The target is a putative gamma-glutamylcyclotransferase from a flowering plant, and the sequence used here may be just one domain of it. The site is formed mostly by helices and loops, with many acidic side chains set among aromatic and other nonpolar ones.

Target sequence: MAGVSEFHKVFVYGSLLADDVVRVLLNRIPQSSTAILNGFHRFSIRGCVYPAILPVPKQQVIGKVLFGITDPELDILDTFEDVEYRRTMVEVSLMDNTEKLQAYAYVWCDKDDPNLFGEWDFEEWKRTHMNDFLKMTTGFMEELELPESKPRVATYESFFQPDGNPSSTP

The starting minibinder, with 77 residues and three helices: QKKKEEEQKKIMKELKKMSKEELKKLFKKVEKQIEKLEEELKNAKDNDDDFKIIYQLWKELRAFLKLRRLIQAVINQ

Folding the sequences together gives this model.
Amino acid sequence: MAGVSEFHKVFVYGSLLADDVVRVLLNRIPQSSTAILNGFHRFSIRGCVYPAILPVPKQQVIGKVLFGITDPELDILDTFEDVEYRRTMVEVSLMDNTEKLQAYAYVWCDKDDPNLFGEWDFEEWKRTHMNDFLKMTTGFMEELELPESKPRVATYESFFQPDGNPSSTP
Amino acid sequence: QKKKEEEQKKIMKELKKMSKEELKKLFKKVEKQIEKLEEELKNAKDNDDDFKIIYQLWKELRAFLKLRRLIQAVINQ
């Protein structure tokens, strides 16, 4: 049935653990519960302040499940995570009652990415990066609400040319 | 989402046409652009610039970081 919204569950493990980030993206704070994703590890990414997860046996990721996510909100999250992550159905366990449930998670696409390392730390991110990340997220939402908020493909094509002079970007 | 996946697939096709030598030259150019953008972003944050400036710099930086990762993936194949 076209146009019928479904309510989704999304397991978050990085910047979306911060209510302020979620509020900027969704204009509300969904109900949430602390949860464990077994069989995954939360990596740092070289050059980025945000993390990635990939399946790793016998490890776990502690995060939270956002409940009641609508289809338009899921579209916002998909756009925010971009093509580096794939939205994947996973099973998580709620920490309060050990209930198992199915939720979407944004799993890193490149399982052999050499830029993944270590273990990402939310409290360190919150102290050192959250304020600047909120500015970026606010800018993302403003651009998303503009007509024709498309990436500029022509910018990347100049890098494929043999003389390769990138032009200034706006 | 599907548009961005198609764009990434187009970029991957172009990268796979390039020789390893061409890919390494492109990788160095992309790394120089990343360093430039990182410095610009640091300066904008130090100057407490407007969030629109911060976002545009971050958006460009993220795009080049993605390109660098794609180039590495093709080189390592």

All the structures and outcomes here are computed predictions, and none has been checked in the lab. Each round edits the best design so far, and edited residues always belong to the binder.

Round 1: What happens with phenylalanine in place of Leu26, lysine in place of Trp58 and tryptophan in place of Phe64?

Prediction: The variant is predicted to bind far worse, so the starting design stays. Leu26 in helix 2 and Phe64 in helix 3 normally rest against the target's Phe159, and Trp58, also in helix 3, against its Met136. The variant cannot be placed reliably. Crowding at one nonpolar patch or a new charge at the other could be responsible.

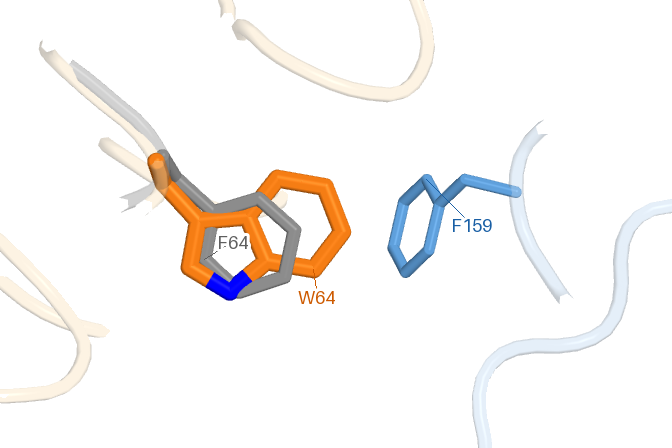
Tryptophan in place of Phe64, overlaid on the earlier pose near target Phe159, with the old side chain gray, the new one orange and the target blue. These views use one predicted model apiece and draw its polar contacts as dashes; the text counts only contacts that most of the models share.

Round 2: What does histidine in place of Phe51 do?

Prediction: Computed binding is about the same, and the edit is not kept. Phe51, early in helix 3, lies against the target's Lys135, Thr138, Gly139 and Glu142. The smaller, more polar histidine holds on to Lys135 and Thr138, which suggests that a large greasy ring is dispensable here.

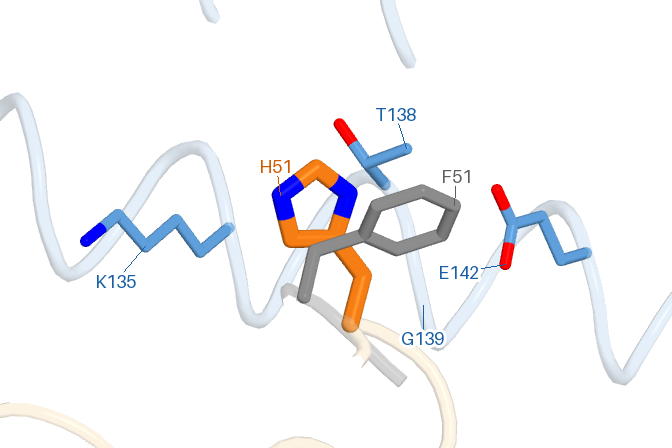
Histidine in place of Phe51, beside target Lys135, Thr138, Gly139 and Glu142.

Round 3: How about tyrosine in place of Lys4, tryptophan in place of Phe64 and leucine in place of Lys66?

Prediction: These edits are predicted to destabilize the complex and are dropped. Lys4 in helix 1 and Lys66 in helix 3 both form salt bridges with the target's Asp82, which their neutral replacements cannot do. Tryptophan also adds bulk beside the target's Phe159. Either could matter, but the variant's position is too uncertain to tell.

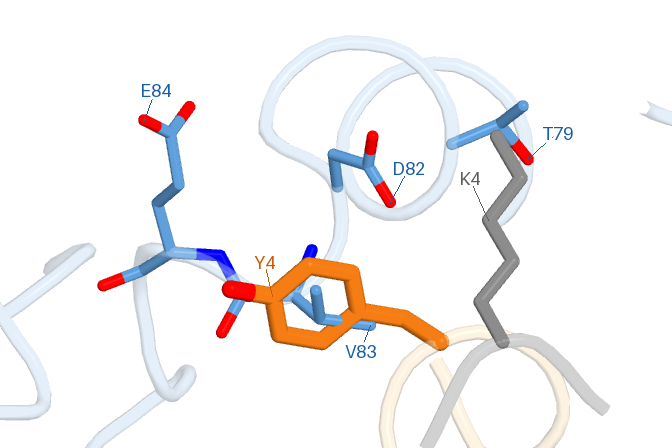
Tyrosine in place of Lys4, overlaid on the earlier pose near target Asp82, Val83 and Glu84.

Round 4: What comes of lysine in place of Glu14, glutamate in place of Arg69 and alanine in place of Gln72?

Prediction: This design is predicted to bind far worse and is set aside. Glu14 in helix 1 has no lasting contact. Late in helix 3, however, Arg69 pairs with the target's Glu84 and leans on its Trp108, while Gln72 hydrogen-bonds to its Asn115. No dependable arrangement emerges for the variant, plausibly because an acid would now face an acid and alanine cannot keep the hydrogen bond.

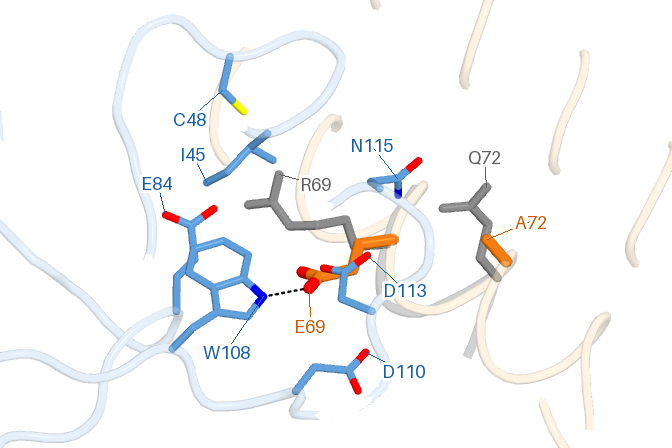
Glutamate in place of Arg69 and alanine in place of Gln72, with target Glu84, Trp108 and Asn115.

Round 5: What follows from proline in place of Glu60, glycine in place of Leu65 and threonine in place of Arg69?

Prediction: The set is predicted to destabilize the complex severely, so the starting design remains. Glu60 only grazes the target, but Leu65 covers its Gly47, and threonine cannot reproduce Arg69's salt bridge. Proline and glycine also tend to weaken helices, so damage to helix 3 may help explain why the variant finds no clear placement.

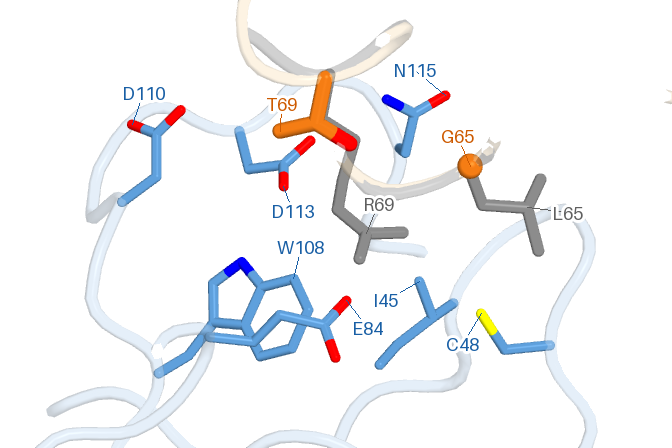
Threonine in place of Arg69 and glycine in place of Leu65, overlaid on the earlier pose near target Cys48, Glu84 and Trp108.

Round 6: What about histidine in place of Lys4, leucine in place of Lys45 and arginine in place of Lys52?

Prediction: The result is predicted to bind far better, and all three edits carry forward. In helix 2, Leu45 gives up lysine's salt bridge to the target's Asp132 but still packs there. It also lies against the target's Lys135 and makes a backbone hydrogen bond to it. In helix 3, Lys52 barely reaches the target's Glu142, whereas arginine spreads across its Glu142, Glu143 and Leu146. His4 loses the bridge to the target's Asp82. Broader packing may outweigh the lost charge pairs, though no single edit can take the credit.

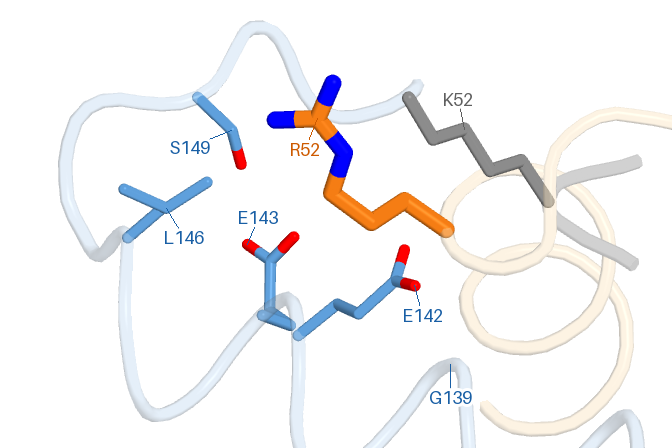
Arginine in place of Lys52, near target Glu142, Glu143 and Leu146.

Round 7: How does the binder fare with glutamine in place of Glu38, lysine in place of Phe51 and methionine in place of Leu70?

Prediction: It is predicted to bind better and becomes the best design so far. Lys51, like the earlier histidine, keeps contact with the target's Lys135 and Thr138. Gln38 in helix 2 just brushes the target's Gly47, and Met70 in helix 3, like the leucine before it, has no steady partner. Elsewhere, Arg69 and Gln72 gain packing on the target's Asp113 and Pro114, respectively. A more positive binder may suit this acidic site, but the edited residues' own contacts explain little.

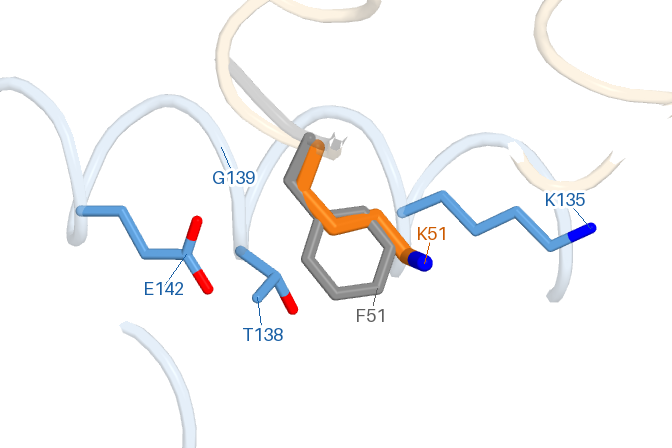
Lysine in place of Phe51, beside target Lys135, Thr138 and Glu142.

Round 8: What is the effect of glutamine in place of Lys66?

Prediction: This single edit is predicted to stabilize the complex, and it is kept. By now Lys66 no longer bridges to the target's Asp82 and simply rests on its Val83, as glutamine does too. A neutral amide may sit more comfortably there than an unpaired charge. Contacts also shift elsewhere: the binder's Glu7 reaches target Val153 and its Leu26 reaches target Phe160, while its Arg62 loses a hydrogen bond to target Tyr50.

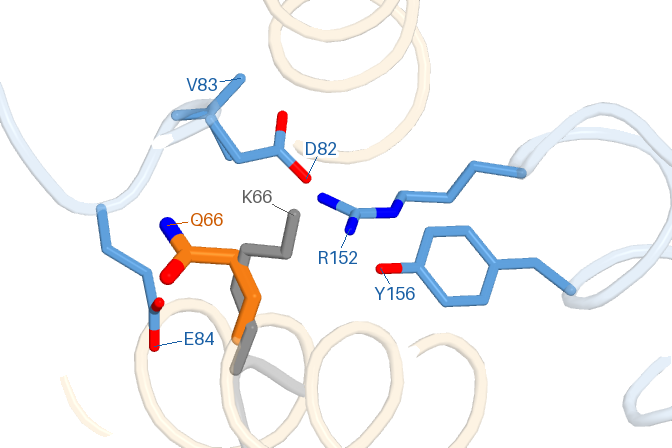
Glutamine in place of Lys66, with target Asp82, Val83 and Glu84.

Round 9: What happens with arginine in place of Glu5, glutamine in place of Glu14 and lysine in place of Ala73?

Prediction: Modelled binding hardly moves, and the edits are left behind. Glu5 in helix 1 only skims the target, while arginine hydrogen-bonds to the backbone of its Asp82, Val83 and Tyr85. It also approaches the target's Arg86, so repulsion may cancel the gain. Gln14 grazes the target's Phe160, and position 73 still has no regular contact.

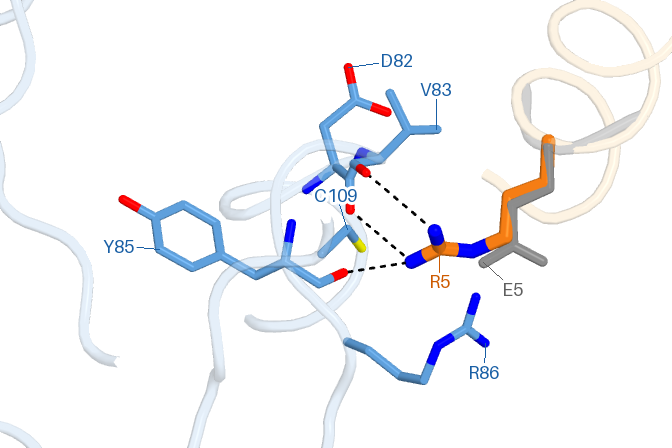
Arginine in place of Glu5, near target Asp82, Val83, Tyr85 and Arg86.

Round 10: What if arginine in place of Glu5 comes with arginine in place of His4 and methionine in place of Ala63?

Prediction: The variant is predicted to bind about as well, so nothing is adopted. Arg4 turns histidine's hydrogen bond with the target's Asp82 into a salt bridge, and Arg5 again gains backbone bonds close to the target's Arg86. In helix 3, Met63 keeps alanine's packing on the target's Tyr156 but loses a backbone hydrogen bond to it. The gains and losses may balance.

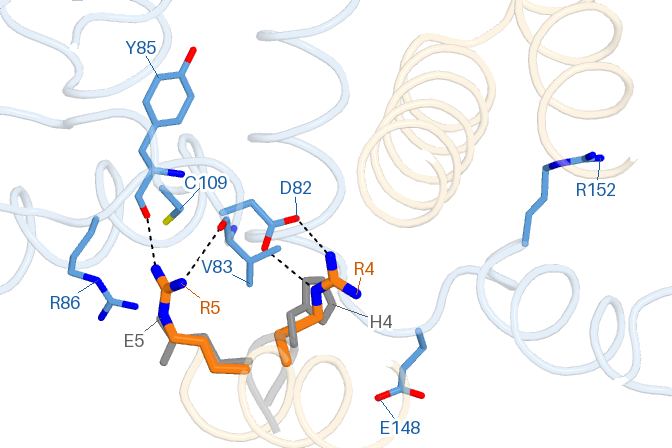
Arginine in place of both Glu5 and His4, with target Asp82, Val83, Tyr85 and Arg86.

Round 11: How about tryptophan in place of Arg62, arginine in place of Leu65 and alanine in place of Arg69?

Prediction: Together they are predicted to destabilize the complex greatly, and they are discarded. Arg62 hydrogen-bonds to the backbone of the target's Phe80 and Glu81 and, like Arg69, pairs with its Glu84. Trp62 merely packs against the target's Cys48, Ala69 loses touch, and the binder shifts. Arg65 turns a glancing contact into a hydrogen bond to the target's Gly47 backbone, apparently too little to replace the network around Glu84.

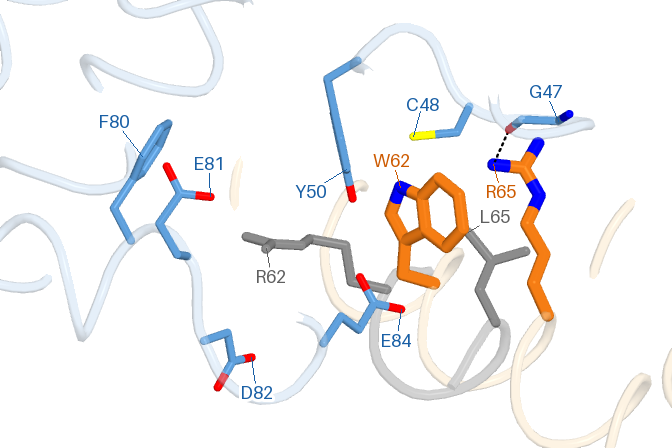
Tryptophan in place of Arg62 and arginine in place of Leu65, among target Gly47, Cys48, Phe80, Glu81 and Glu84.

Round 12: What comes of glutamate in place of Gln1, asparagine in place of His4 and phenylalanine in place of Leu41?

Prediction: Expected binding is essentially unchanged, and the best design so far stands. At the binder's tip, Glu1 loses glutamine's hydrogen bonds to the backbone of the target's Asp82 and Tyr85, while Asn4 preserves histidine's bond to Asp82. Phe41 in helix 2 leaves the target's Met136, but the binder's Tyr55 gains contact there, perhaps compensating.

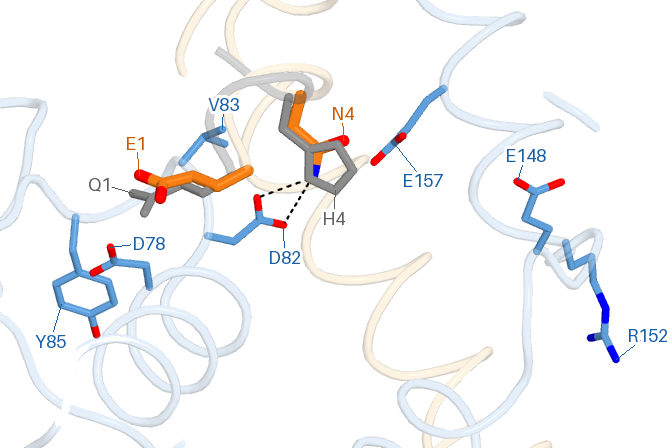
Glutamate in place of Gln1 and asparagine in place of His4, near target Asp78, Asp82, Val83 and Tyr85.

Round 13: What do lysine in place of Gln1, lysine in place of Leu45 and tryptophan in place of Ile54 do?

Prediction: With these edits the binder is predicted to bind far worse, so none is kept. Lys1 retains a bond to the target's Asp82 backbone, but Lys45 loses leucine's hold on its Asp132 and Lys135. In helix 3, bulky Trp54 stays on the target's Met136 while trading Lys135 for Asp132. A disturbed fit along this target helix is a plausible cause.

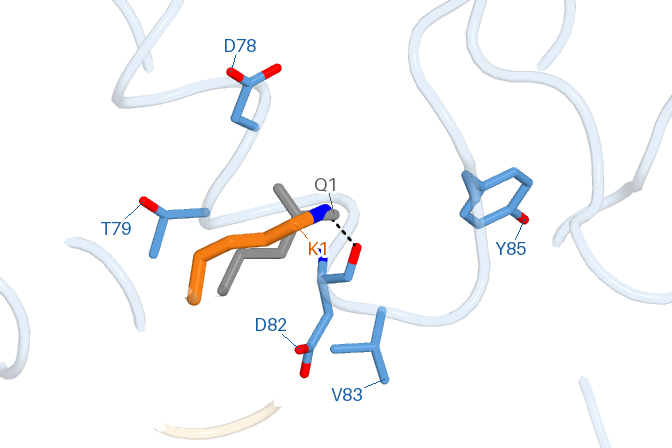
Lysine in place of Gln1, beside target Asp78, Asp82 and Tyr85.

Round 14: What about tyrosine in place of Lys29, tryptophan in place of Tyr55 and threonine in place of Gln66?

Prediction: The combination is predicted to bind worse and is dropped. Tyr29 in helix 2 stays on the target's Phe159 and reaches its tail, but the binder's Val30 and Gln33 lose Phe159. Trp55 in helix 3 keeps tyrosine's packing and adds a hydrogen bond to the target's Glu143, while the shorter Thr66 loses the target's Val83. The lost packing may count for more than the new bonds.

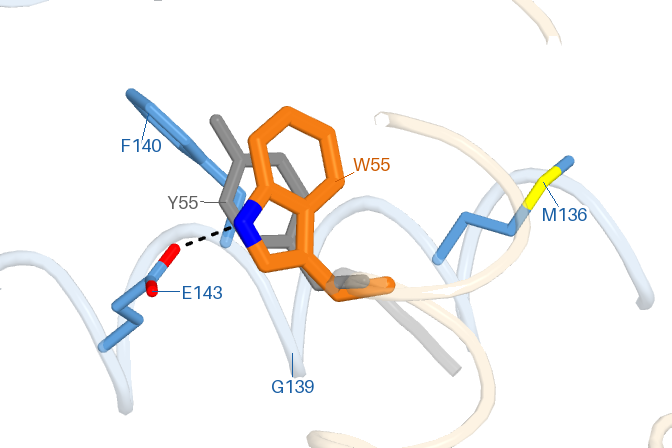
Tryptophan in place of Tyr55, with target Met136, Gly139, Phe140 and Glu143.

Round 15: What does methionine in place of Ala63 do alone?

Prediction: The complex is predicted to be about as stable, and alanine stays. Methionine remains on the target's Tyr156, exchanges its Arg152 for its Val153, and loses the backbone hydrogen bond. As in round 10, there seems to be room for a longer side chain but no reward.

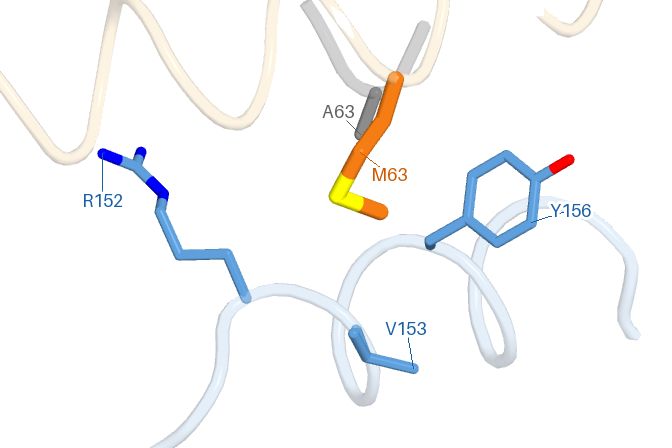
Methionine in place of Ala63, near target Arg152, Val153 and Tyr156.

The best design overall comes from round 8 and is predicted to bind far better than the start, with a confidently modelled interface. It carries His4, Gln38, Leu45, Lys51, Arg52, Gln66 and Met70.

Final sequence: QKKHEEEQKKIMKELKKMSKEELKKLFKKVEKQIEKLQEELKNALDNDDDKRIIYQLWKELRAFLQLRRMIQAVINQ

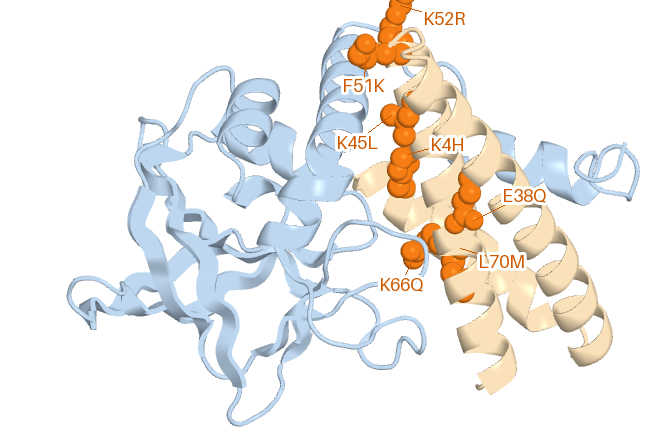
The final complex, with the target pale blue, the binder pale orange and side chains that differ from the start as orange spheres.

So what does this target want? The predictions favor a helix 3 with arginines at 62 and 69 facing the target's Glu84, and with Ile54, Tyr55 and Trp58 covering the surface around its Met136 and Phe140. The binder's Leu26, Val30 and Phe64 supply another nonpolar cluster on the target's Phe159. Leucine at 45 and arginine at 52 extend the packing from the target's Asp132 to its Leu146. Support for these preferences comes from contacts and grouped edits, and only glutamine at 66 improves predicted binding in isolation.

Binder positions 51 and 63 look tolerant, and position 4 accepts several polar side chains. The predictions argue against removing the arginines at 62 and 69, putting proline or glycine into helix 3, placing a charge at 58, or enlarging already packed residues such as Ile54 and Phe64. Extra hydrogen bonds appear to offer little when they bring like charges together or come at the expense of existing packing.